The surface we are looking at is a stretch of helices, where hydrophobic and aromatic side chains lie among charged and polar ones. It belongs to protein FAM136A from Cicadellinae, and the binder covering it is an antibody Fv.

Here is the target: MEGYKRDEIQNAYEKQVNYIDKMYLRDIKKDMFECSAKCCENKTASVEEVNYCVDKCSAKYQEAHNYCINEFKNYQHRLQRCVSECNDAAKDRLGAQTSNAEVEAASKMFEDCARICIDKHVDLLPQFAKNVQEVLRQKMATNKVKPG

And here is the starting antibody: VH: QVQLQESGPGLVKPSETLSLTCTVSGGSLSRNIYELGWIRQPPGKGLEWIGSIDTGGSTDYNPSLKSRVTISVDTSKNQFSLKMNSMTAADTAVYYCARDPDEANNFRNLPFSQVFGYWGQGTLVTVSS VL: QSALTQPPSVSGAPGQRVAISCTGSSANPGLLSDVHWYQQLPRTAPKLLIYGDNKRPSGVPDRFSGSQSGTSASLVITGLQPEDEADYFCQSFSLLKAANVFGTGTKVTVL

In silico complex, binder last:
């Protein structure tokens, strides 16, 4: 029973990642490859000039990709804090001399609390992903990179 | 091909600070977000994650070690480093640096676990009294 | 120290199938995220064998496969070869520990 909840959060996360890729990152990546191909058409440029041109074509994709990485790291840190609070609450119920039964009860309390944290963060994912998309859309409109 | 190499002292006295550097060759740390980690292995024992840093400077530390560990990265030198204070005999281990594999360098894997695809050869650090 | 539990050793003859389990504890579930597997040959660094439960990086033979169910993960080696004699470690992330955690390790012996 418990293991299937891990699959649920992984599946929910993957759905959002795939959607962001489909709607935003894949098009930026396509533009990067088209830009790079144009760099390679310059028959009078040196090897170094072509490599610099290609590097400039990658900047917009790198920025968008790095933004996504950082935002999903922030999402993970929010989940970690929620679970950490569950652990602290469970430990607060244990005294210096604690029976095995009390330890098991505190462990169950932790597990139930952590379940709520997971469910809350699964429910948060669609709106979190929408906010990421809105920022990506704005970055695409204002941070265009031209081949050099 | 990406290669990692640890460097630093092999012997540290109790209570002193360990300082290790990992040099990355065959690839640049400057272009993308890579996950860079330090892992240790006491002789004949299992692996312990010490901490990680990404090339943007964001750190994550094993809470059991966090109070005495600092990890840093210098992308212009293609290097990242480990500093661990207050060494004891229990810290004797082989220390590895590592980087995520290209296959998993995407945000699909970031929220829940780190993957270590490239490893240095390891350096034995002995803490002797 | 919390670790994912693995059998200390498994053995098989060349060509046989061996399986290695990796199990999180109920008080300390280490399998919330994807499970990765590493091979460590004697006196060498670990090598990534499986990532994301069941994905093989380039250069890893398809006789290595991984799976995950519940709090448990498994690495399967089919067609066991003498060069497969090594230590194998699972790895995941523990939300409780806020840490990457490695399994206790399994020595595979080829008879």
């Amino acid at each position: 029973m418990e293991g299937y909840k891990r699959d649920e959060i992984q599946n929910a996360y993957e759905k959002q990642v795939n959607y962001i890729d489909k709607m935003y990152l894949r098009d930026i990546k396509k533009d990067m490859f088209e830009c790079s191909a144009k760099c390679c058409e310059n028959k009078t440029a040196s090897v170094e000039e072509v490599n610099y041109c290609v590097d400039k074509c990658s900047a917009k994709y790198q920025e968008a990709h790095n933004y996504c990485i950082n935002e999903f790291k922030n999402y993970q840190h929010r989940l970690q804090r929620c679970v950490s609070e569950c652990n602290d609450a469970a430990k607060d119920r244990l005294g210096a001399q604690t029976s095995n039964a009390e330890v098991e009860a505190a462990s169950k309390m932790f597990e139930d609390c952590a379940r709520i944290c997971i469910d809350k963060h699964v429910d948060l994912l669609p709106q979190f992903a929408k906010n990421v998309q809105e920022v990506l859309r704005q970055k695409m409109a204002t941070n265009k990179v031209k081949p050099g | 091909q990406v290669q990692l190499q640890e460097s630093g002292p092999g012997l540290v006295k109790p209570s002193e600070t360990l300082s290790l550097t990992c040099t990355v060759s065959g690839g640049s740390l400057s272009r993308n977000i890579y996950e860079l980690g330090w892992i240790r292995q006491p002789p004949g024992k299992g692996l312990e994650w010490i901490g990680s840093i990404d090339t943007g400077g964001s750190t994550d530390y094993n809470p059991s070690l966090k109070s005495r560990v600092t990890i840093s990265v210098d992308t212009s030198k293609n290097q990242f480093s480990l500093k661990m204070n207050s060494m004891t005999a229990a810290d004797t281990a082989v220390y590895y640096c590592a980087r995520d594999p290209d296959e998993a360098n995407n945000f699909r894997n970031l929220p829940f676990s780190q993957v270590f695809g490239y490893w240095g050869q390891g350096t034995l650090v002995t803490v002797s009294s | 120290q919390s670790a994912l539990t693995q059998p200390p050793s498994v053995s098989g003859a060349p060509g046989q199938r061996v399986a290695i389990s990796c199990t999180g504890s109920s008080a300390n579930p280490g399998l919330l995220s994807d499970v990765h597997w590493y091979q460590q040959l004697p006196r060498t660094a670990p090598k990534l064998l499986i990532y994301g439960d069941n994905k093989r990086p380039s250069g890893v033979p398809d006789r290595f496969s991984g799976s995950q169910s519940g709090t448990s993960a498994s690495l399967v080696i089919t067609g066991l070869q003498p060069e497969d004699e090594a230590d194998y470690f699972c790895q995941s992330f523990s939300l409780l520990k806020a840490a990457n955690v490695f399994g206790t390790g399994t020595k595979v012996t080829v008879l």

Every structure and effect we discuss comes from computation, and none from experiment. Numbering runs sequentially along each chain, without an antibody scheme. Antibody residues are marked heavy-chain or light-chain, and all others belong to the target. Each mutant is compared with the reference, the best design up to that point.

We begin with heavy-chain E35->D and P111->L, and predicted binding is improved. The shorter acid keeps the salt bridge to target K73. Where proline rested only against Q76, leucine also reaches I9, Y13 and Y75, and makes a backbone hydrogen bond to Q10. That wider burial is the likelier source of the gain, though neither mutation is tested alone. Both enter the reference.

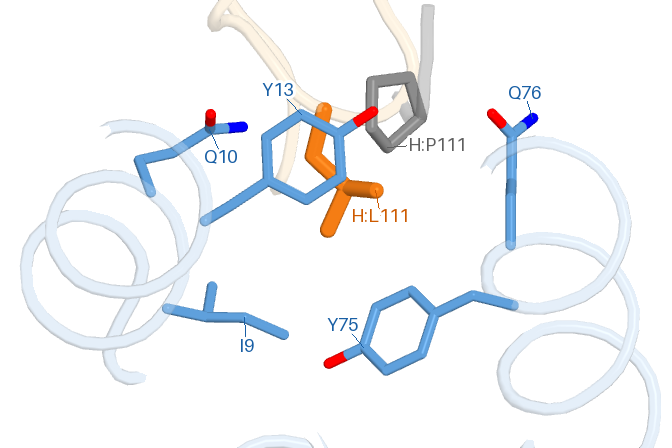
Heavy-chain P111->L, with the old side chain in gray, the new one in orange, and target I9, Q10, Y13, Y75 and Q76 in blue. Only one of the repeated predictions is pictured each time, with dashes for its possible hydrogen bonds; the discussion ignores those that don't recur across predictions.

Heavy-chain A104->P gives a poorer predicted binder. Neither residue holds a steady contact with the target, but elsewhere heavy-chain L111 leaves I9 and light-chain L32 leaves R6. Proline may restrict the CDR-H3 backbone unfavorably, although the contacts alone do not settle this.

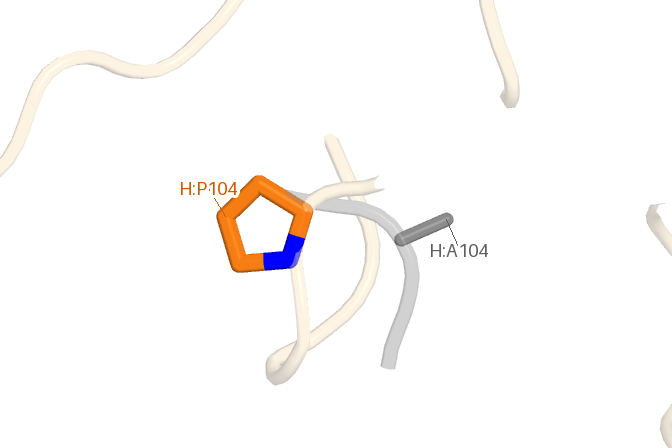
Heavy-chain A104->P, with no target residue near enough to show.

With light-chain L31->F, predicted binding is essentially unchanged. Leucine only grazed target R6, whereas the ring lies against F110, A114 and I118. Meanwhile heavy-chain L111 loses I9 and Y13, so one hydrophobic patch may be traded for another. We keep the reference.

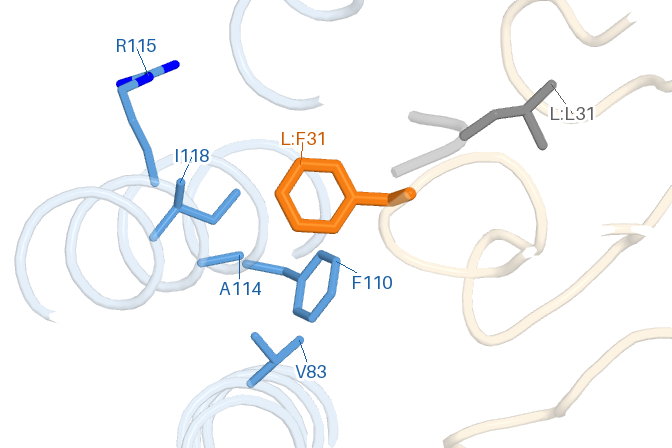
Light-chain L31->F beside target V83, F110, A114, R115 and I118.

Heavy-chain L110->Y leaves predicted binding about where it was. Leucine brushed target Q10 and Y13, and tyrosine finds no lasting partner, so the larger side chain apparently adds little.

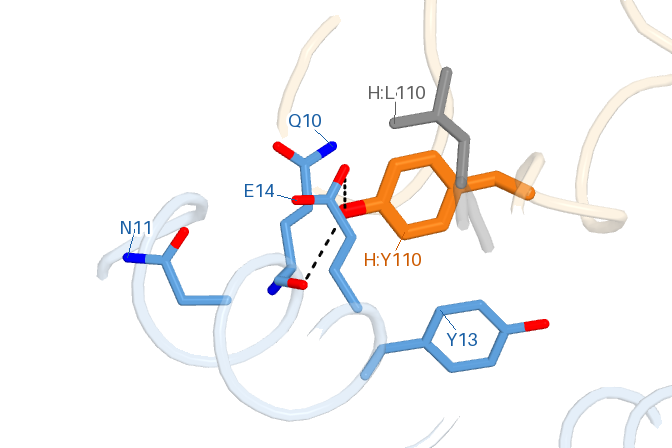
Heavy-chain L110->Y near target Q10, N11, Y13 and E14.

Now take heavy-chain I33->V, D60->K and F112->L together: predicted binding is reduced. Valine keeps target I69 but exchanges N66 for K73. Lysine hydrogen-bonds to Q80 where aspartate bonded to H77, and leucine retains L79 without the ring's contacts to Q76 and Q80. The salt bridge from heavy-chain R31 to D55 also disappears. We cannot assign the loss to any one mutation.

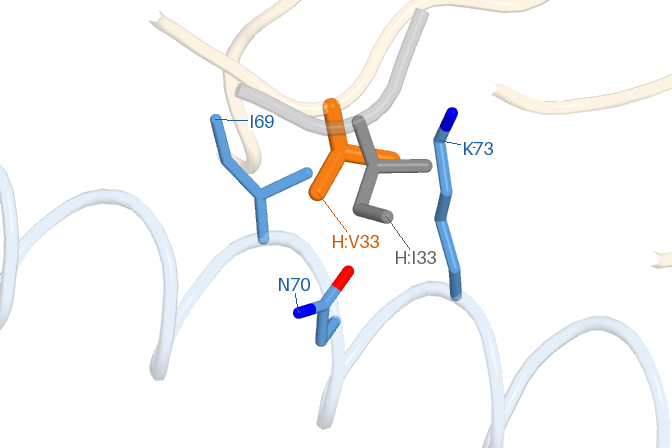
Heavy-chain I33->V with target I69, N70 and K73.

Heavy-chain F107->L makes no appreciable difference to predicted binding. Phenylalanine sat in a largely hydrophobic patch formed by target V17, I20, L25, H65, C68, I69 and F72. Leucine still covers V17, C68, I69 and F72, and adds a backbone hydrogen bond to Y13. An aliphatic side chain seems sufficient here, but the reference stays as it is.

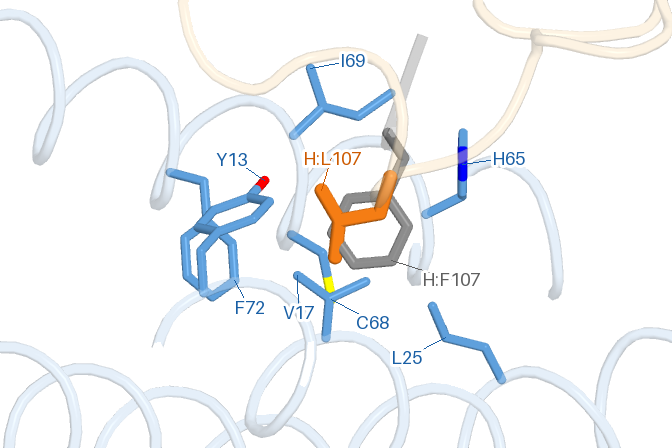
Heavy-chain F107->L among target Y13, V17, L25, H65, C68, I69 and F72.

The light-chain L31->Q mutant is about as good a predicted binder as the reference. Glutamine skims target G3 and R6, much as leucine skimmed R6. Since aliphatic, aromatic and polar residues fare alike, this position looks permissive.

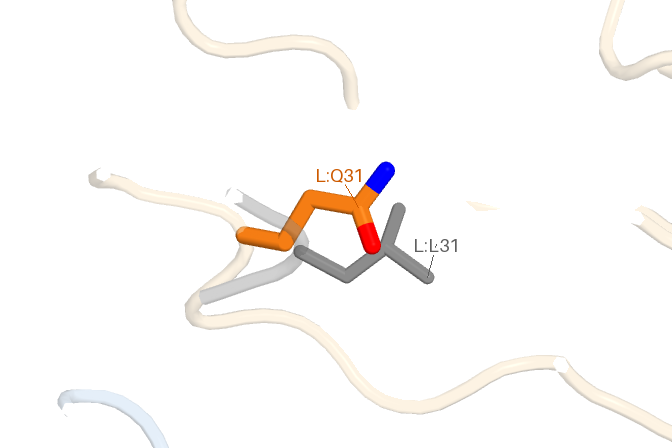
Light-chain L31->Q, with no target residue close enough to be drawn.

For light-chain S33->P, predicted binding is reduced. Serine lightly touched target R6 and Q10, and proline touches only R6. The antibody also shifts on the target, with heavy-chain L111 losing I9 and Y13, and light-chain L32 losing R6. Proline restricts the backbone and removes an amide hydrogen, which may disturb how CDR-L1 sits.

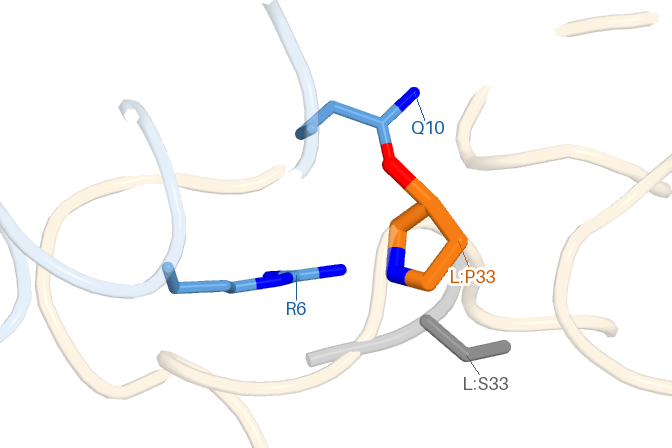
Light-chain S33->P next to target R6 and Q10.

Heavy-chain R31->Y makes the antibody a poorer predicted binder. Arginine formed a salt bridge with target D55 and a backbone hydrogen bond with Q62. Tyrosine makes neither, leaning on V54 as the pose moves. A neutral ring cannot complement the aspartate's charge, which plausibly explains the loss.

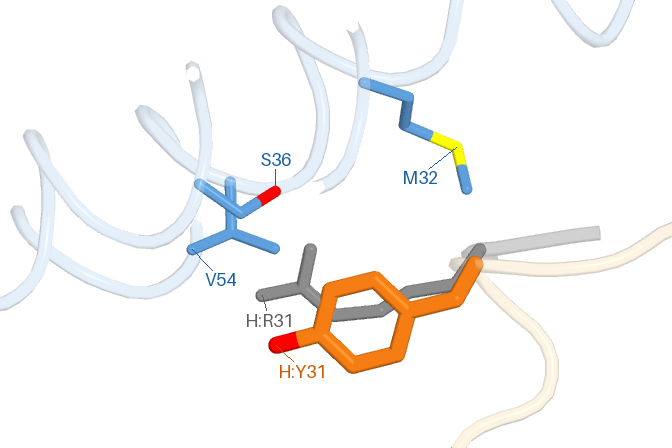
Heavy-chain R31->Y with target M32, S36 and V54.

When we combine heavy-chain D60->A and F112->L with light-chain L95->E, predicted binding is roughly unchanged. Alanine gives up the hydrogen bond to target H77. Leucine replaces the ring's packing against Q76, L79 and Q80 with a backbone hydrogen bond to Q80. Glutamate meets N87, where its predecessor met Q80 and V83. The pose shifts, and new contacts from heavy-chain L110 to I9 and Q10 may compensate. None of this is carried forward.

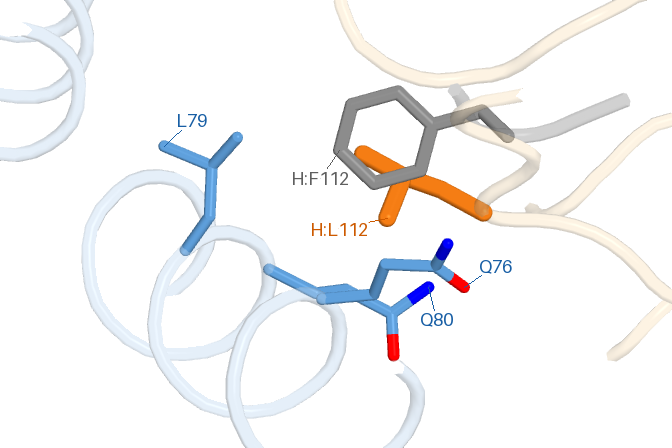
Heavy-chain F112->L beside target Q76, L79 and Q80.

Heavy-chain R31->Y and F112->Y, together with light-chain S26->T, yield a poorer predicted binder. Heavy-chain Y31 only grazes target Q62, and the D55 salt bridge is gone again. Heavy-chain Y112 makes a backbone hydrogen bond to Q76 in place of the former packing, while threonine loses serine's faint contact with E111. Replacing the arginine was unfavorable by itself, so it is the leading suspect.

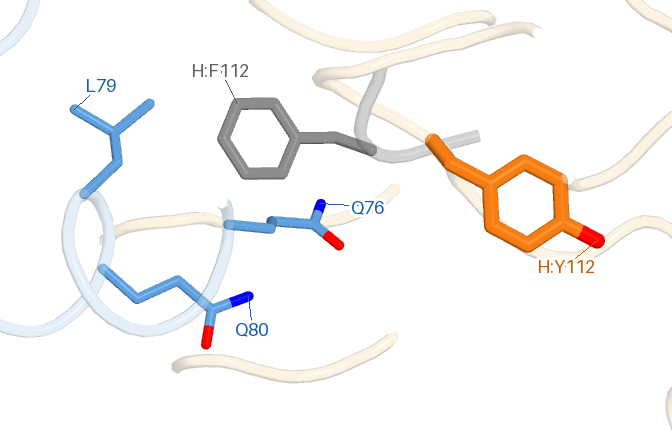
Heavy-chain F112->Y beside target Q76, L79 and Q80.

With heavy-chain N32->Y and F107->L plus light-chain L96->G, predicted binding is improved. Asparagine scarcely reached target Q62 and H65, whereas tyrosine lays its broad side chain against Y61 and Q62. Leucine sits on V17, L25, C68 and I69, within the patch that phenylalanine covered. Glycine largely gives up the old packing on N87 and F110. Because heavy-chain F107->L was neutral alone, the tyrosine is an attractive explanation, but no mutant isolates it. All three mutations join the reference.

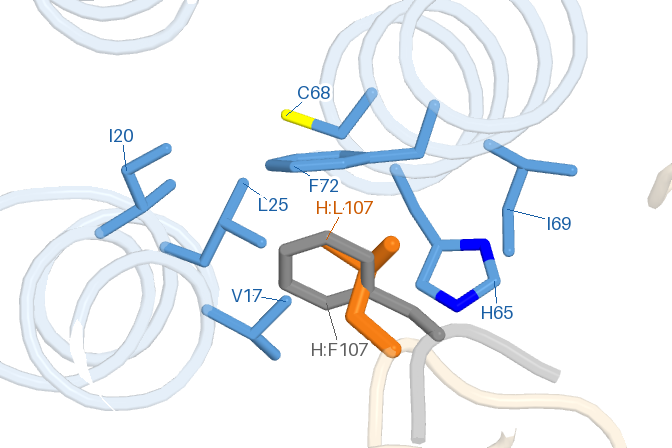
Heavy-chain F107->L among target V17, I20, L25, H65, C68, I69 and F72.

Next come heavy-chain L110->V and F112->A with light-chain L32->I, and predicted binding stays about level. Valine turns a marginal position into one that contacts target I69, F72 and K73, with a backbone hydrogen bond to Q76. Alanine, however, loses L79 and nearly all contact with Q76, and isoleucine moves to M1 from leucine's place on R6 and I118. Gains and losses may cancel, and the reference stands.

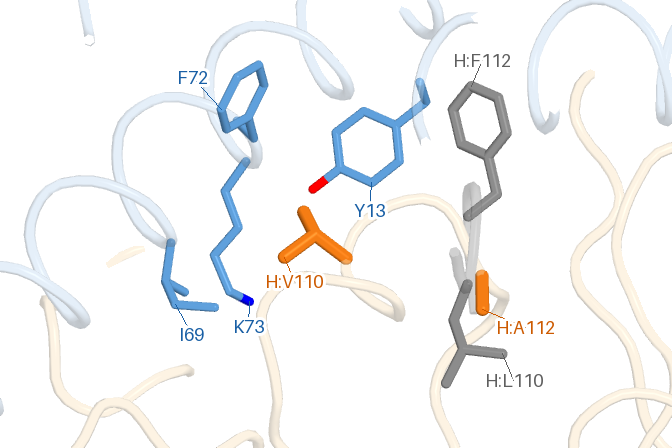
Heavy-chain L110->V and F112->A with target Y13, I69, F72 and K73.

Heavy-chain R108->M and N109->V give a comparable predicted binder. Methionine lies along target E14, V17 and N18, where arginine just brushed V17. Valine loses asparagine's contact with E14 and its backbone hydrogen bond to Q10. The pose also shifts and heavy-chain L111 comes away from I9, Y13 and Q76, perhaps offsetting the methionine's packing. We keep neither mutation.

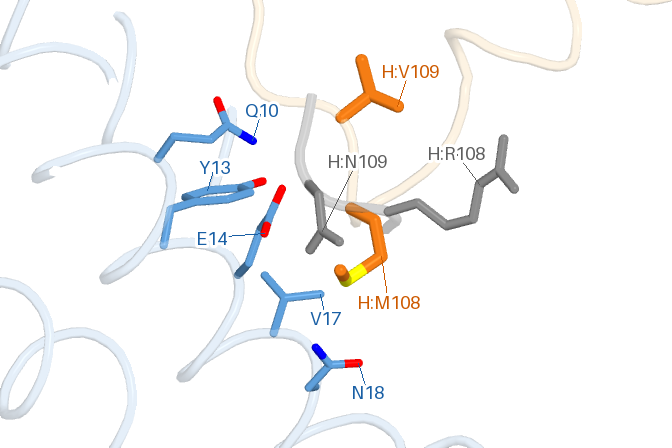
Heavy-chain R108->M and N109->V along target Q10, Y13, E14, V17 and N18.

Light-chain L32->F gives a better predicted binder. Like leucine, phenylalanine rests against target R6 and makes a backbone hydrogen bond to it. It gives up I118 but adds a backbone hydrogen bond to Q10. Elsewhere, heavy-chain L110 settles on Q10 and E14, and heavy-chain D60 regains H77, although light-chain D34 and D53 lose their salt bridges to R6. The ring may help by seating the neighboring loops differently against this helix. This mutation is kept.

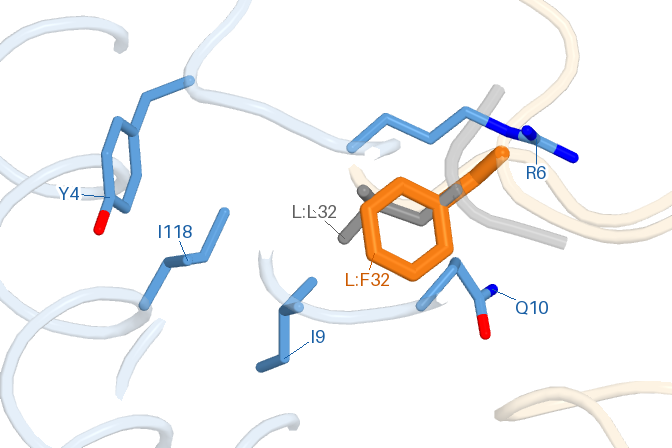
Light-chain L32->F with target Y4, R6, I9, Q10 and I118.

That mutant is the best design overall, and a far better predicted binder than the starting antibody. It carries heavy-chain N32->Y, E35->D, F107->L and P111->L, with light-chain L32->F and L96->G.

Here is its sequence: VH: QVQLQESGPGLVKPSETLSLTCTVSGGSLSRYIYDLGWIRQPPGKGLEWIGSIDTGGSTDYNPSLKSRVTISVDTSKNQFSLKMNSMTAADTAVYYCARDPDEANNLRNLLFSQVFGYWGQGTLVTVSS VL: QSALTQPPSVSGAPGQRVAISCTGSSANPGLFSDVHWYQQLPRTAPKLLIYGDNKRPSGVPDRFSGSQSGTSASLVITGLQPEDEADYFCQSFSLGKAANVFGTGTKVTVL

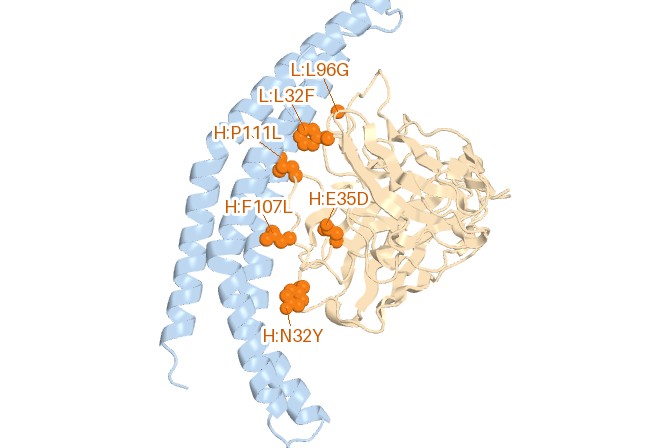
The whole final complex, with the target in pale blue, the antibody in pale orange, and side chains that differ from the start as orange spheres.

So what does this target want? The predictions favor hydrophobic side chains in CDR-H3: leucine at heavy-chain 111 against target I9, Y13, Y75 and Q76, and leucine or phenylalanine at heavy-chain 107 against V17, I69 and F72. Around these, they favor complementary charges, with heavy-chain R31 facing D55 and acids at heavy-chain 35 and 54 facing K73. They also favor aromatic rings at light-chain 32, against R6, and at heavy-chain 32, against Y61 and Q62. Remember that the choices at heavy-chain 32, 35 and 111 are supported only by combined mutations.

There appears to be latitude at light-chain 31 and heavy-chain 110, and the ring at heavy-chain 112 is dispensable in some combinations. The predictions argue against proline at heavy-chain 104 or light-chain 33, and against giving up the D55 salt bridge. They also caution against judging a mutation by its own new contacts, since those often arrive with losses elsewhere in the interface.